Reading the interface of a minibinder against a DUF4440 protein

The starting design is a 67-residue minibinder, modelled with its second helix, the following loop and the beginning of its third helix lying against a DUF4440 domain-containing protein from Actinomycetes. Every structure and every effect on binding described here comes from computation, not experiment.

Target sequence: MQDLTDLVAELERSQRQEDVDGFLALFDPSAVWVNGAGRRLIGLDEISEFTRGVLPGAMATGSVDYDVEHVAFITPDVALTGVRQQYTDLDGRPLAEDGAGSPTYVWIRTGSTWRIVAGQNTAVIAPG

Starting design: MGQRGSPRENVKFMYRILMKLETGEGEVTPEEEAAYRFLMFMNQLTPNDIVVVYERVEREEREEEEQ

Predicted starting complex, target first:
Amino acid sequence: MQDLTDLVAELERSQRQEDVDGFLALFDPSAVWVNGAGRRLIGLDEISEFTRGVLPGAMATGSVDYDVEHVAFITPDVALTGVRQQYTDLDGRPLAEDGAGSPTYVWIRTGSTWRIVAGQNTAVIAPG
Amino acid sequence: MGQRGSPRENVKFMYRILMKLETGEGEVTPEEEAAYRFLMFMNQLTPNDIVVVYERVEREEREEEEQ
Repeated sequence: MQDLTDLVAELERSQRQEDVDGFLALFDPSAVWVNGAGRRLIGLDEISEFTRGVLPGAMATGSVDYDVEHVAFITPDVALTGVRQQYTDLDGRPLAEDGAGSPTYVWIRTGSTWRIVAGQNTAVIAPG
Repeated sequence: MGQRGSPRENVKFMYRILMKLETGEGEVTPEEEAAYRFLMFMNQLTPNDIVVVYERVEREEREEEEQ
């Protein structure tokens, strides 16, 4: 749990700082991501193209908080992290109903290194 | 209670800014561009995705008006 929690904190840091290389370093070369339009991005080349297209400049007026809500080890080398993602303004105040996500990340360990092999983020719908 | 931009309103905003940036027609303030980029990342959409989703929203609204 501690190692995966630290890696999720690195996702948060790299996104906040628009550190594209640091963000991408957390992904396995064979990773799969499903984006907000429902498109499946297969492999690090597609994830990289996406990230380079959308992350630069994205945090100029806002930021994001990640909170690890759940960790499950499927095997010693395969784990899930359930994360609450809350977008904020630059003062750290949460955005209202449209600023939350609930991503699940699947991690695989190769040697001593954990990397994301799959991920998908569900937008959290608040009752009105 | 005022709602912050609905999903459809956010898609239309992103599309409007995208078209100005791509065509060079019209002005985009630094604040508008920053909001556009924040929304684009938060919703995990590329410019091409914004176009596809916008066209879907427009079709849906047209169909709703015909009912």

On the binder's second helix, F38 rests against target M59, G62, Y87 and L95, while F41 meets target Q15, V54, L55 and A58. Further along, binder Q44 hydrogen-bonds to target W33, and binder D49 forms a salt bridge with target R39. All substitutions below are in the binder, and each candidate is built on and compared with the running best, initially the starting design.

Q44E/D49T replaces the glutamine bonded to target W33, N35 and G36 and the aspartate bonded to target N35 and R39. Would dropping this candidate mean missing a better binder? No, predicted binding declines sharply, and no reliable bound arrangement emerges. Glutamate lacks glutamine's side-chain hydrogen-bond donor, and threonine cannot form a salt bridge, so either substitution could be responsible.

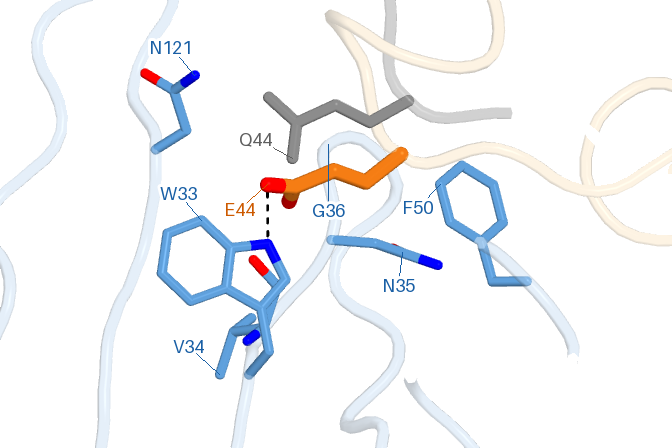
Q44E beside target W33, N35, G36 and N121, with the old side chain gray, the new one orange and target residues blue. Each close-up shows one of several predicted models, with close polar atoms joined by dashes; a bond that most other predictions lack is treated as absent in the text.

Binder M40 lies against target V54. Should the M40H candidate bind worse than the running best? Yes, it is predicted to be far worse, and the binder cannot be placed with confidence. A rigid, polar ring may fit poorly where flexible methionine could follow the surface.

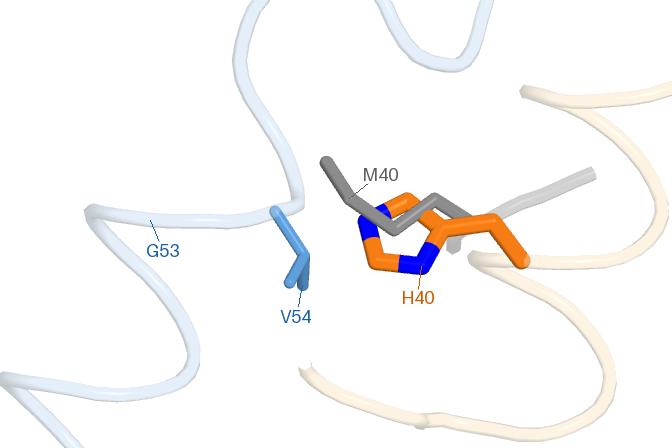
M40H beside target G53 and V54.

Binder G2, in the N-terminal loop, has no lasting contact with the target. How does binding shift, if at all, with G2V? Predicted binding shifts upward, and this candidate becomes the running best. The valine reaches target L95, plausibly adding a hydrophobic foothold. Binder R37 also gains hydrogen bonds to the backbone of target G53 and P56, so some of the benefit may be indirect.

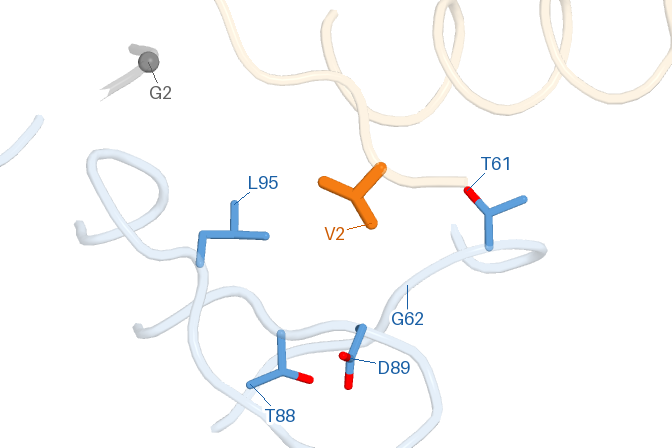
G2V near target T61, G62 and L95, with the old binder laid onto the new pose.

In the running best, the binder's loop residue T46 hydrogen-bonds to target R39. Is T46D likely to hurt the interaction? No, it is predicted to help, and it is carried forward. The aspartate forms a salt bridge with target R39 and rests against target F50. Giving the arginine a negatively charged partner probably explains the gain, which comes even though binder R37 loses its new hydrogen bonds.

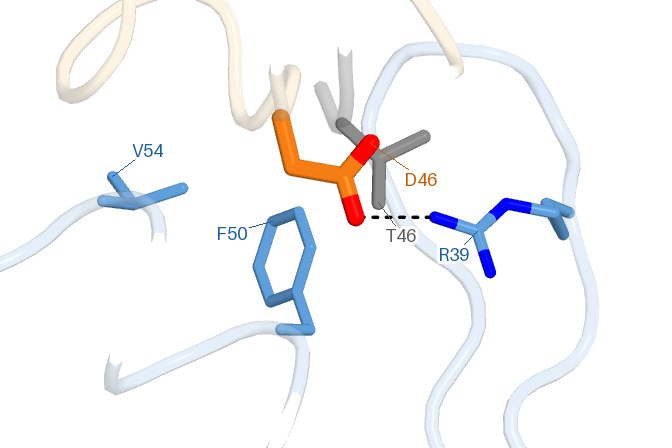
T46D beside target R39, F50 and V54.

R4F/N48R changes a residue in the N-terminal loop and one in the third helix, neither in steady contact with the target. Is this candidate better, worse or tied? It is predicted to be better, and both substitutions join the running best. Binder F4 settles against target L95. Binder R48 forms a salt bridge with target E49, though it also lies against the like-charged target R39. Either the hydrophobic contact or the ion pair could supply the gain.

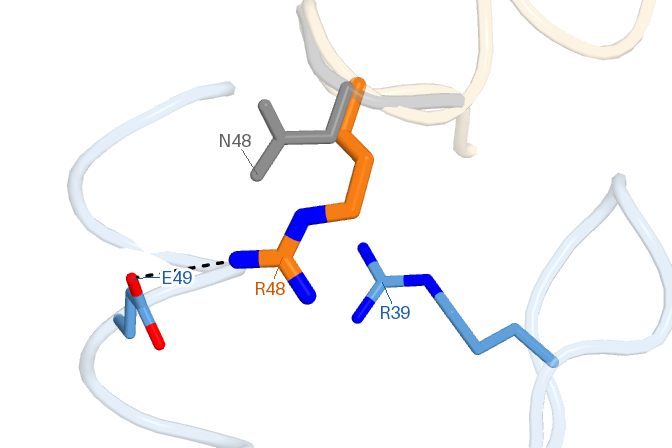
N48R beside target R39 and E49.

V2P/M40K replaces the valine touching target T61 and L95 and the methionine touching target V54. Would leaving it off the panel cost a better binder? No, predicted binding is about the same, and the running best stays. Proline gives up the valine's contacts, while lysine hydrogen-bonds to the backbone of target G53, so a loss and a gain may cancel. Set beside M40H, this suggests that position 40 accepts a long, flexible side chain more readily than a polar ring.

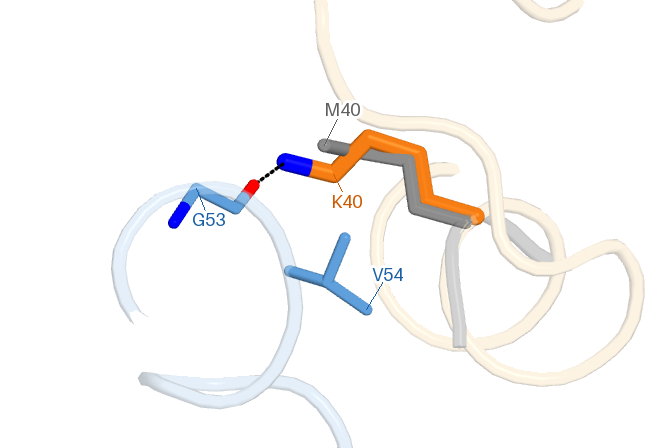
M40K beside target G53 and V54.

On the second helix, binder R37 meets target G57, and binder F38 now covers target T61, G62, S63 and L95. Should R37W/F38Q bind worse than the running best? Yes, the prediction is worse. Tryptophan keeps the contact with target G57, but glutamine only grazes its surroundings, and binder F41 loses target M59, V64 and Y87. Removing the ring at position 38 is the likelier cause, although neither substitution is tested alone.

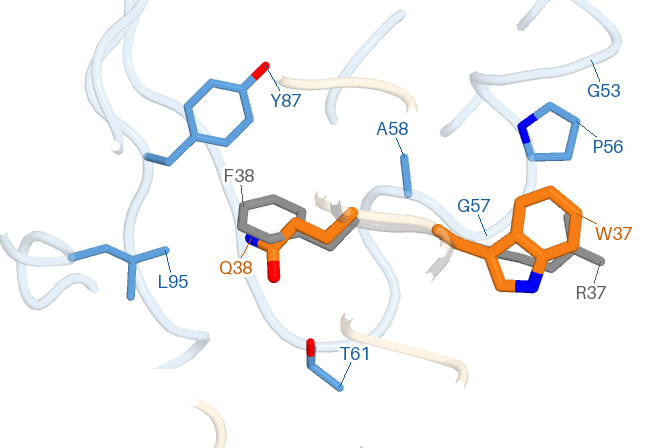
R37W/F38Q near target G57, A58, T61, Y87 and L95.

M1E/R48K alters the binder's first residue, which has no steady partner, and the arginine beside target R39 and E49. Which way, if any, does binding move? The prediction hardly moves, so neither substitution is kept. Binder E1 stays free of the target, and lysine reproduces the arginine's contacts, including the salt bridge, as might be expected from another long, positive side chain.

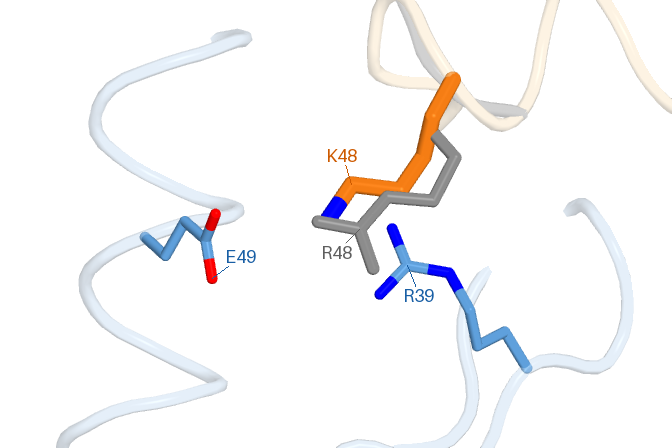
R48K beside target R39 and E49.

M1S/P47L changes that same free first residue and a proline at the start of the third helix that just brushes target G53. Is the interaction likely to suffer? No, it is predicted to improve, and this candidate becomes the running best. Neither new residue holds a steady contact with the target, so the contacts do not explain the gain.

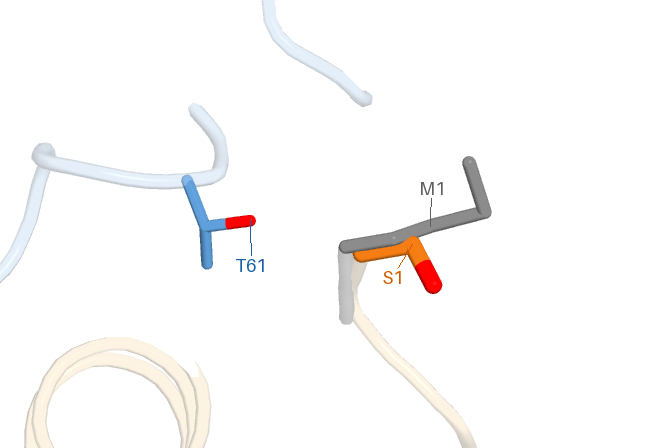
M1S near target T61.

Binder F4 now lies against target L95 and D98, and binder L45, in the loop after the second helix, against target G36 and A37. Does F4R/L45F count as better, worse or a tie? It is predicted to be worse. Binder F45 keeps the leucine's partners, whereas R4 finds no stable contact, and binder A34 and F38 lose touch with target T61. This points toward the lost ring at position 4, though L45F may contribute.

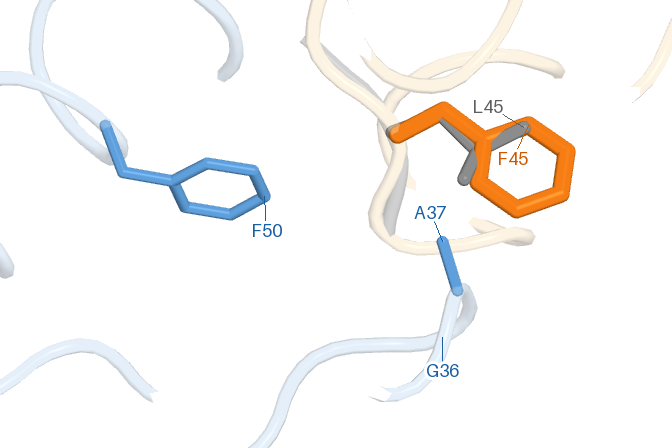
L45F beside target G36, A37 and F50.

N43Q/L45R replaces an asparagine at the end of the second helix, which skims target G36, and the leucine resting on target G36 and A37. Would discarding it mean overlooking a better binder? No, predicted binding declines. Glutamine remains as peripheral as asparagine, while arginine makes only glancing contact with target G36, A37, F50 and V54. A charged group probably suits this small nonpolar patch less well than leucine, though the pairing leaves the cause uncertain.

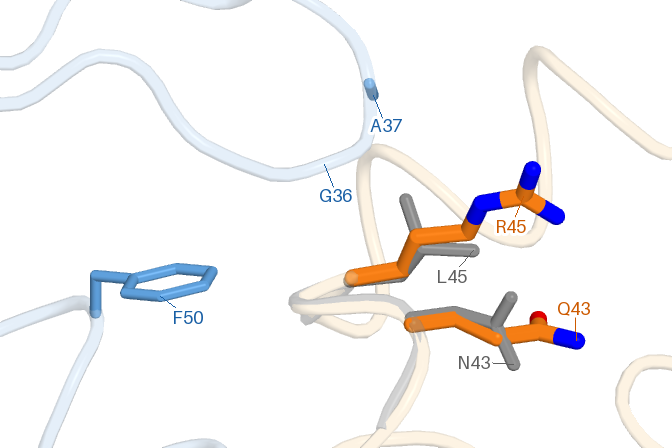
N43Q/L45R near target G36, A37 and F50.

N43Y changes only that asparagine at the fringe of target G36. Should this candidate fall below the running best? No, predicted binding is about the same, and it is not kept. Tyrosine also just skims target G36, and although binder F38 and F41 trade a few partners, position 43 seems too peripheral for a larger side chain to matter.

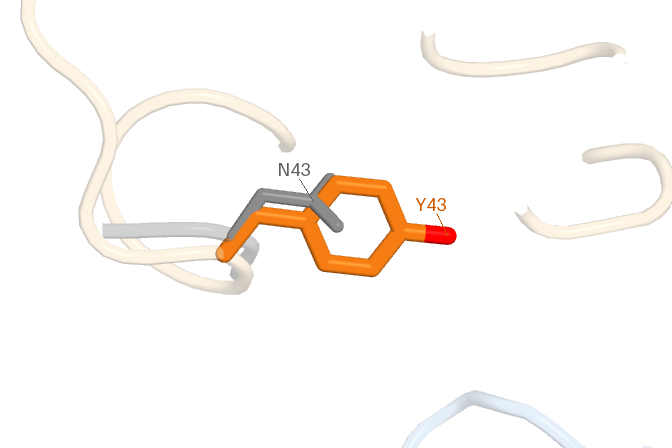
N43Y, with no target residue close enough to be drawn.

In the running best, binder R48 lies against target R39 and no longer shows a steady salt bridge to target E49. How does binding shift, if at all, with R48L? It is predicted to shift downward. Leucine makes no lasting contact, and binder M40 loses target V54. Removing a positive charge near another might seem helpful, but the arginine's reach and polarity apparently outweigh any repulsion.

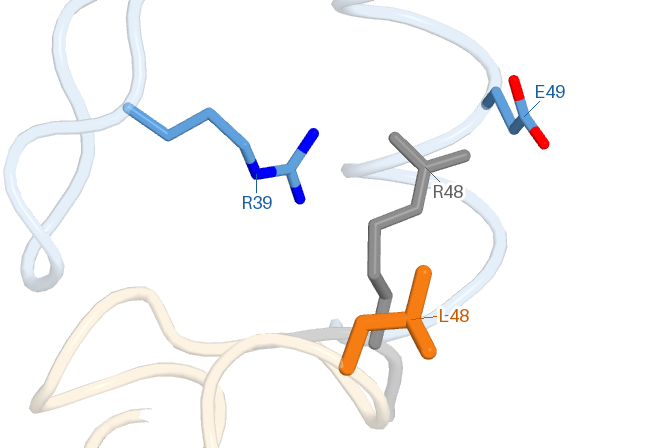
R48L near target R39 and E49.

L45F/R48E changes the leucine on target G36 and A37 together with the arginine beside target R39. Is it likely to hurt the interaction? No, predicted binding stays about the same, and the running best is unchanged. Phenylalanine keeps the leucine's partners, and glutamate only brushes target R39. Unless the substitutions offset each other, position 48 seems to accept either charge, and F4R looks the more likely cause of the decline with F4R/L45F.

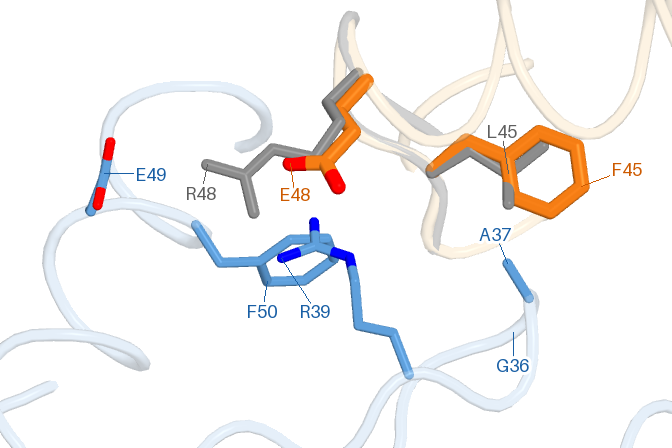
L45F/R48E near target G36, A37, R39, E49 and F50.

Binder A35, on the second helix, makes only faint contact with target T61. Is A35L better, worse or tied? The prediction is a tie, so alanine stays. Leucine's contact with target T61 is just as faint, suggesting that its extra bulk finds little to cover.

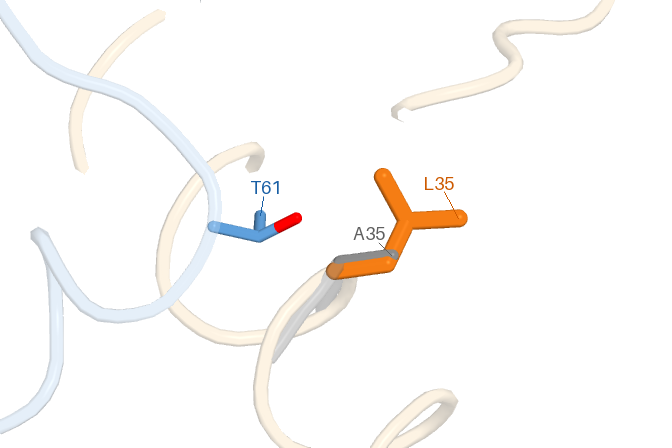
A35L near target T61.

Binder D49, on the third helix, hydrogen-bonds to target N35, touches target A37 and pairs with target R39. Would dropping D49K mean missing a better binder? No, predicted binding falls steeply, and no dependable pose remains. Lysine presumably turns attraction to target R39 into repulsion and forfeits the hydrogen bond. Losing this aspartate may also account for much of the decline with Q44E/D49T.

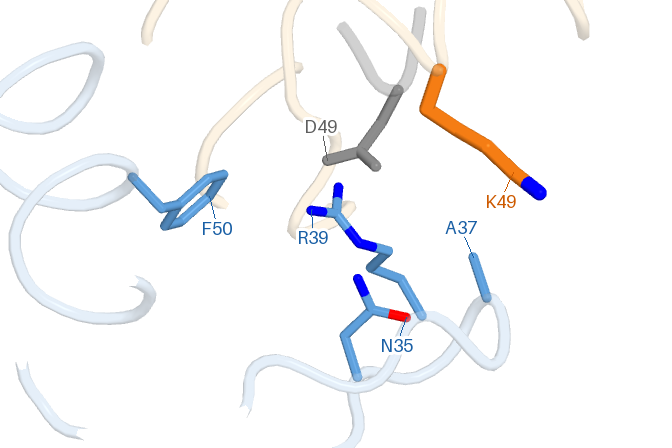
D49K near target N35, A37, R39 and F50.

The best design overall is the M1S/P47L candidate, which carries M1S/G2V/R4F/T46D/P47L/N48R relative to the start. It is predicted to bind far better than the starting design, and its interface is modelled with confidence.

Final design: SVQFGSPRENVKFMYRILMKLETGEGEVTPEEEAAYRFLMFMNQLDLRDIVVVYERVEREEREEEEQ

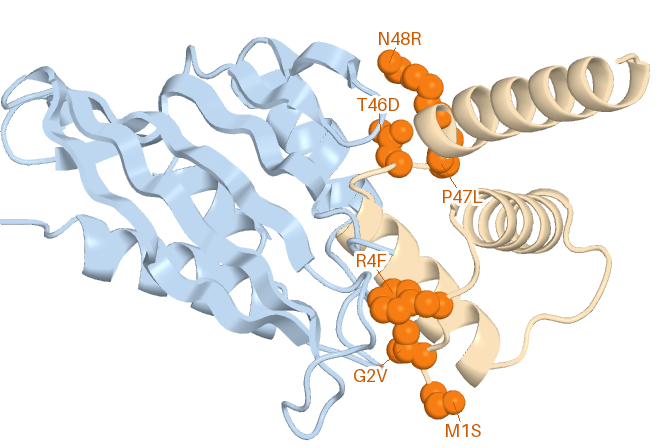
The whole final complex, with the target pale blue, the binder pale orange and the side chains that differ from the start as orange spheres.

The predictions favor a binder that combines hydrophobic coverage with acidic partners for target R39. Binder F38 covers target T61 to S63 and L95, while F41, never varied here, sits among target Q15, L55, A58, M59, V64 and Y87. Valine at binder position 2 and phenylalanine at 4 extend this coverage around target T61, L95 and D98. Aspartates at binder positions 46 and 49 both pair with target R39, and binder Q44 bonds to target W33, G36 and N121, though its contribution is never isolated.

Around that core, the predictions favor a long, flexible side chain at binder position 40, a hydrophobic one at 45 and a long, charged one at 48. Serine at 1 and leucine at 47 are favored as a pair for reasons the contacts do not reveal, and added bulk at 35 or 43 brings no predicted gain. The clearest things to avoid are histidine at 40 and loss of the aspartate at 49, followed by leucine at 48. Paired substitutions also caution against glutamate at 44, arginine at 45 and removing the aromatic rings at 4 and 38.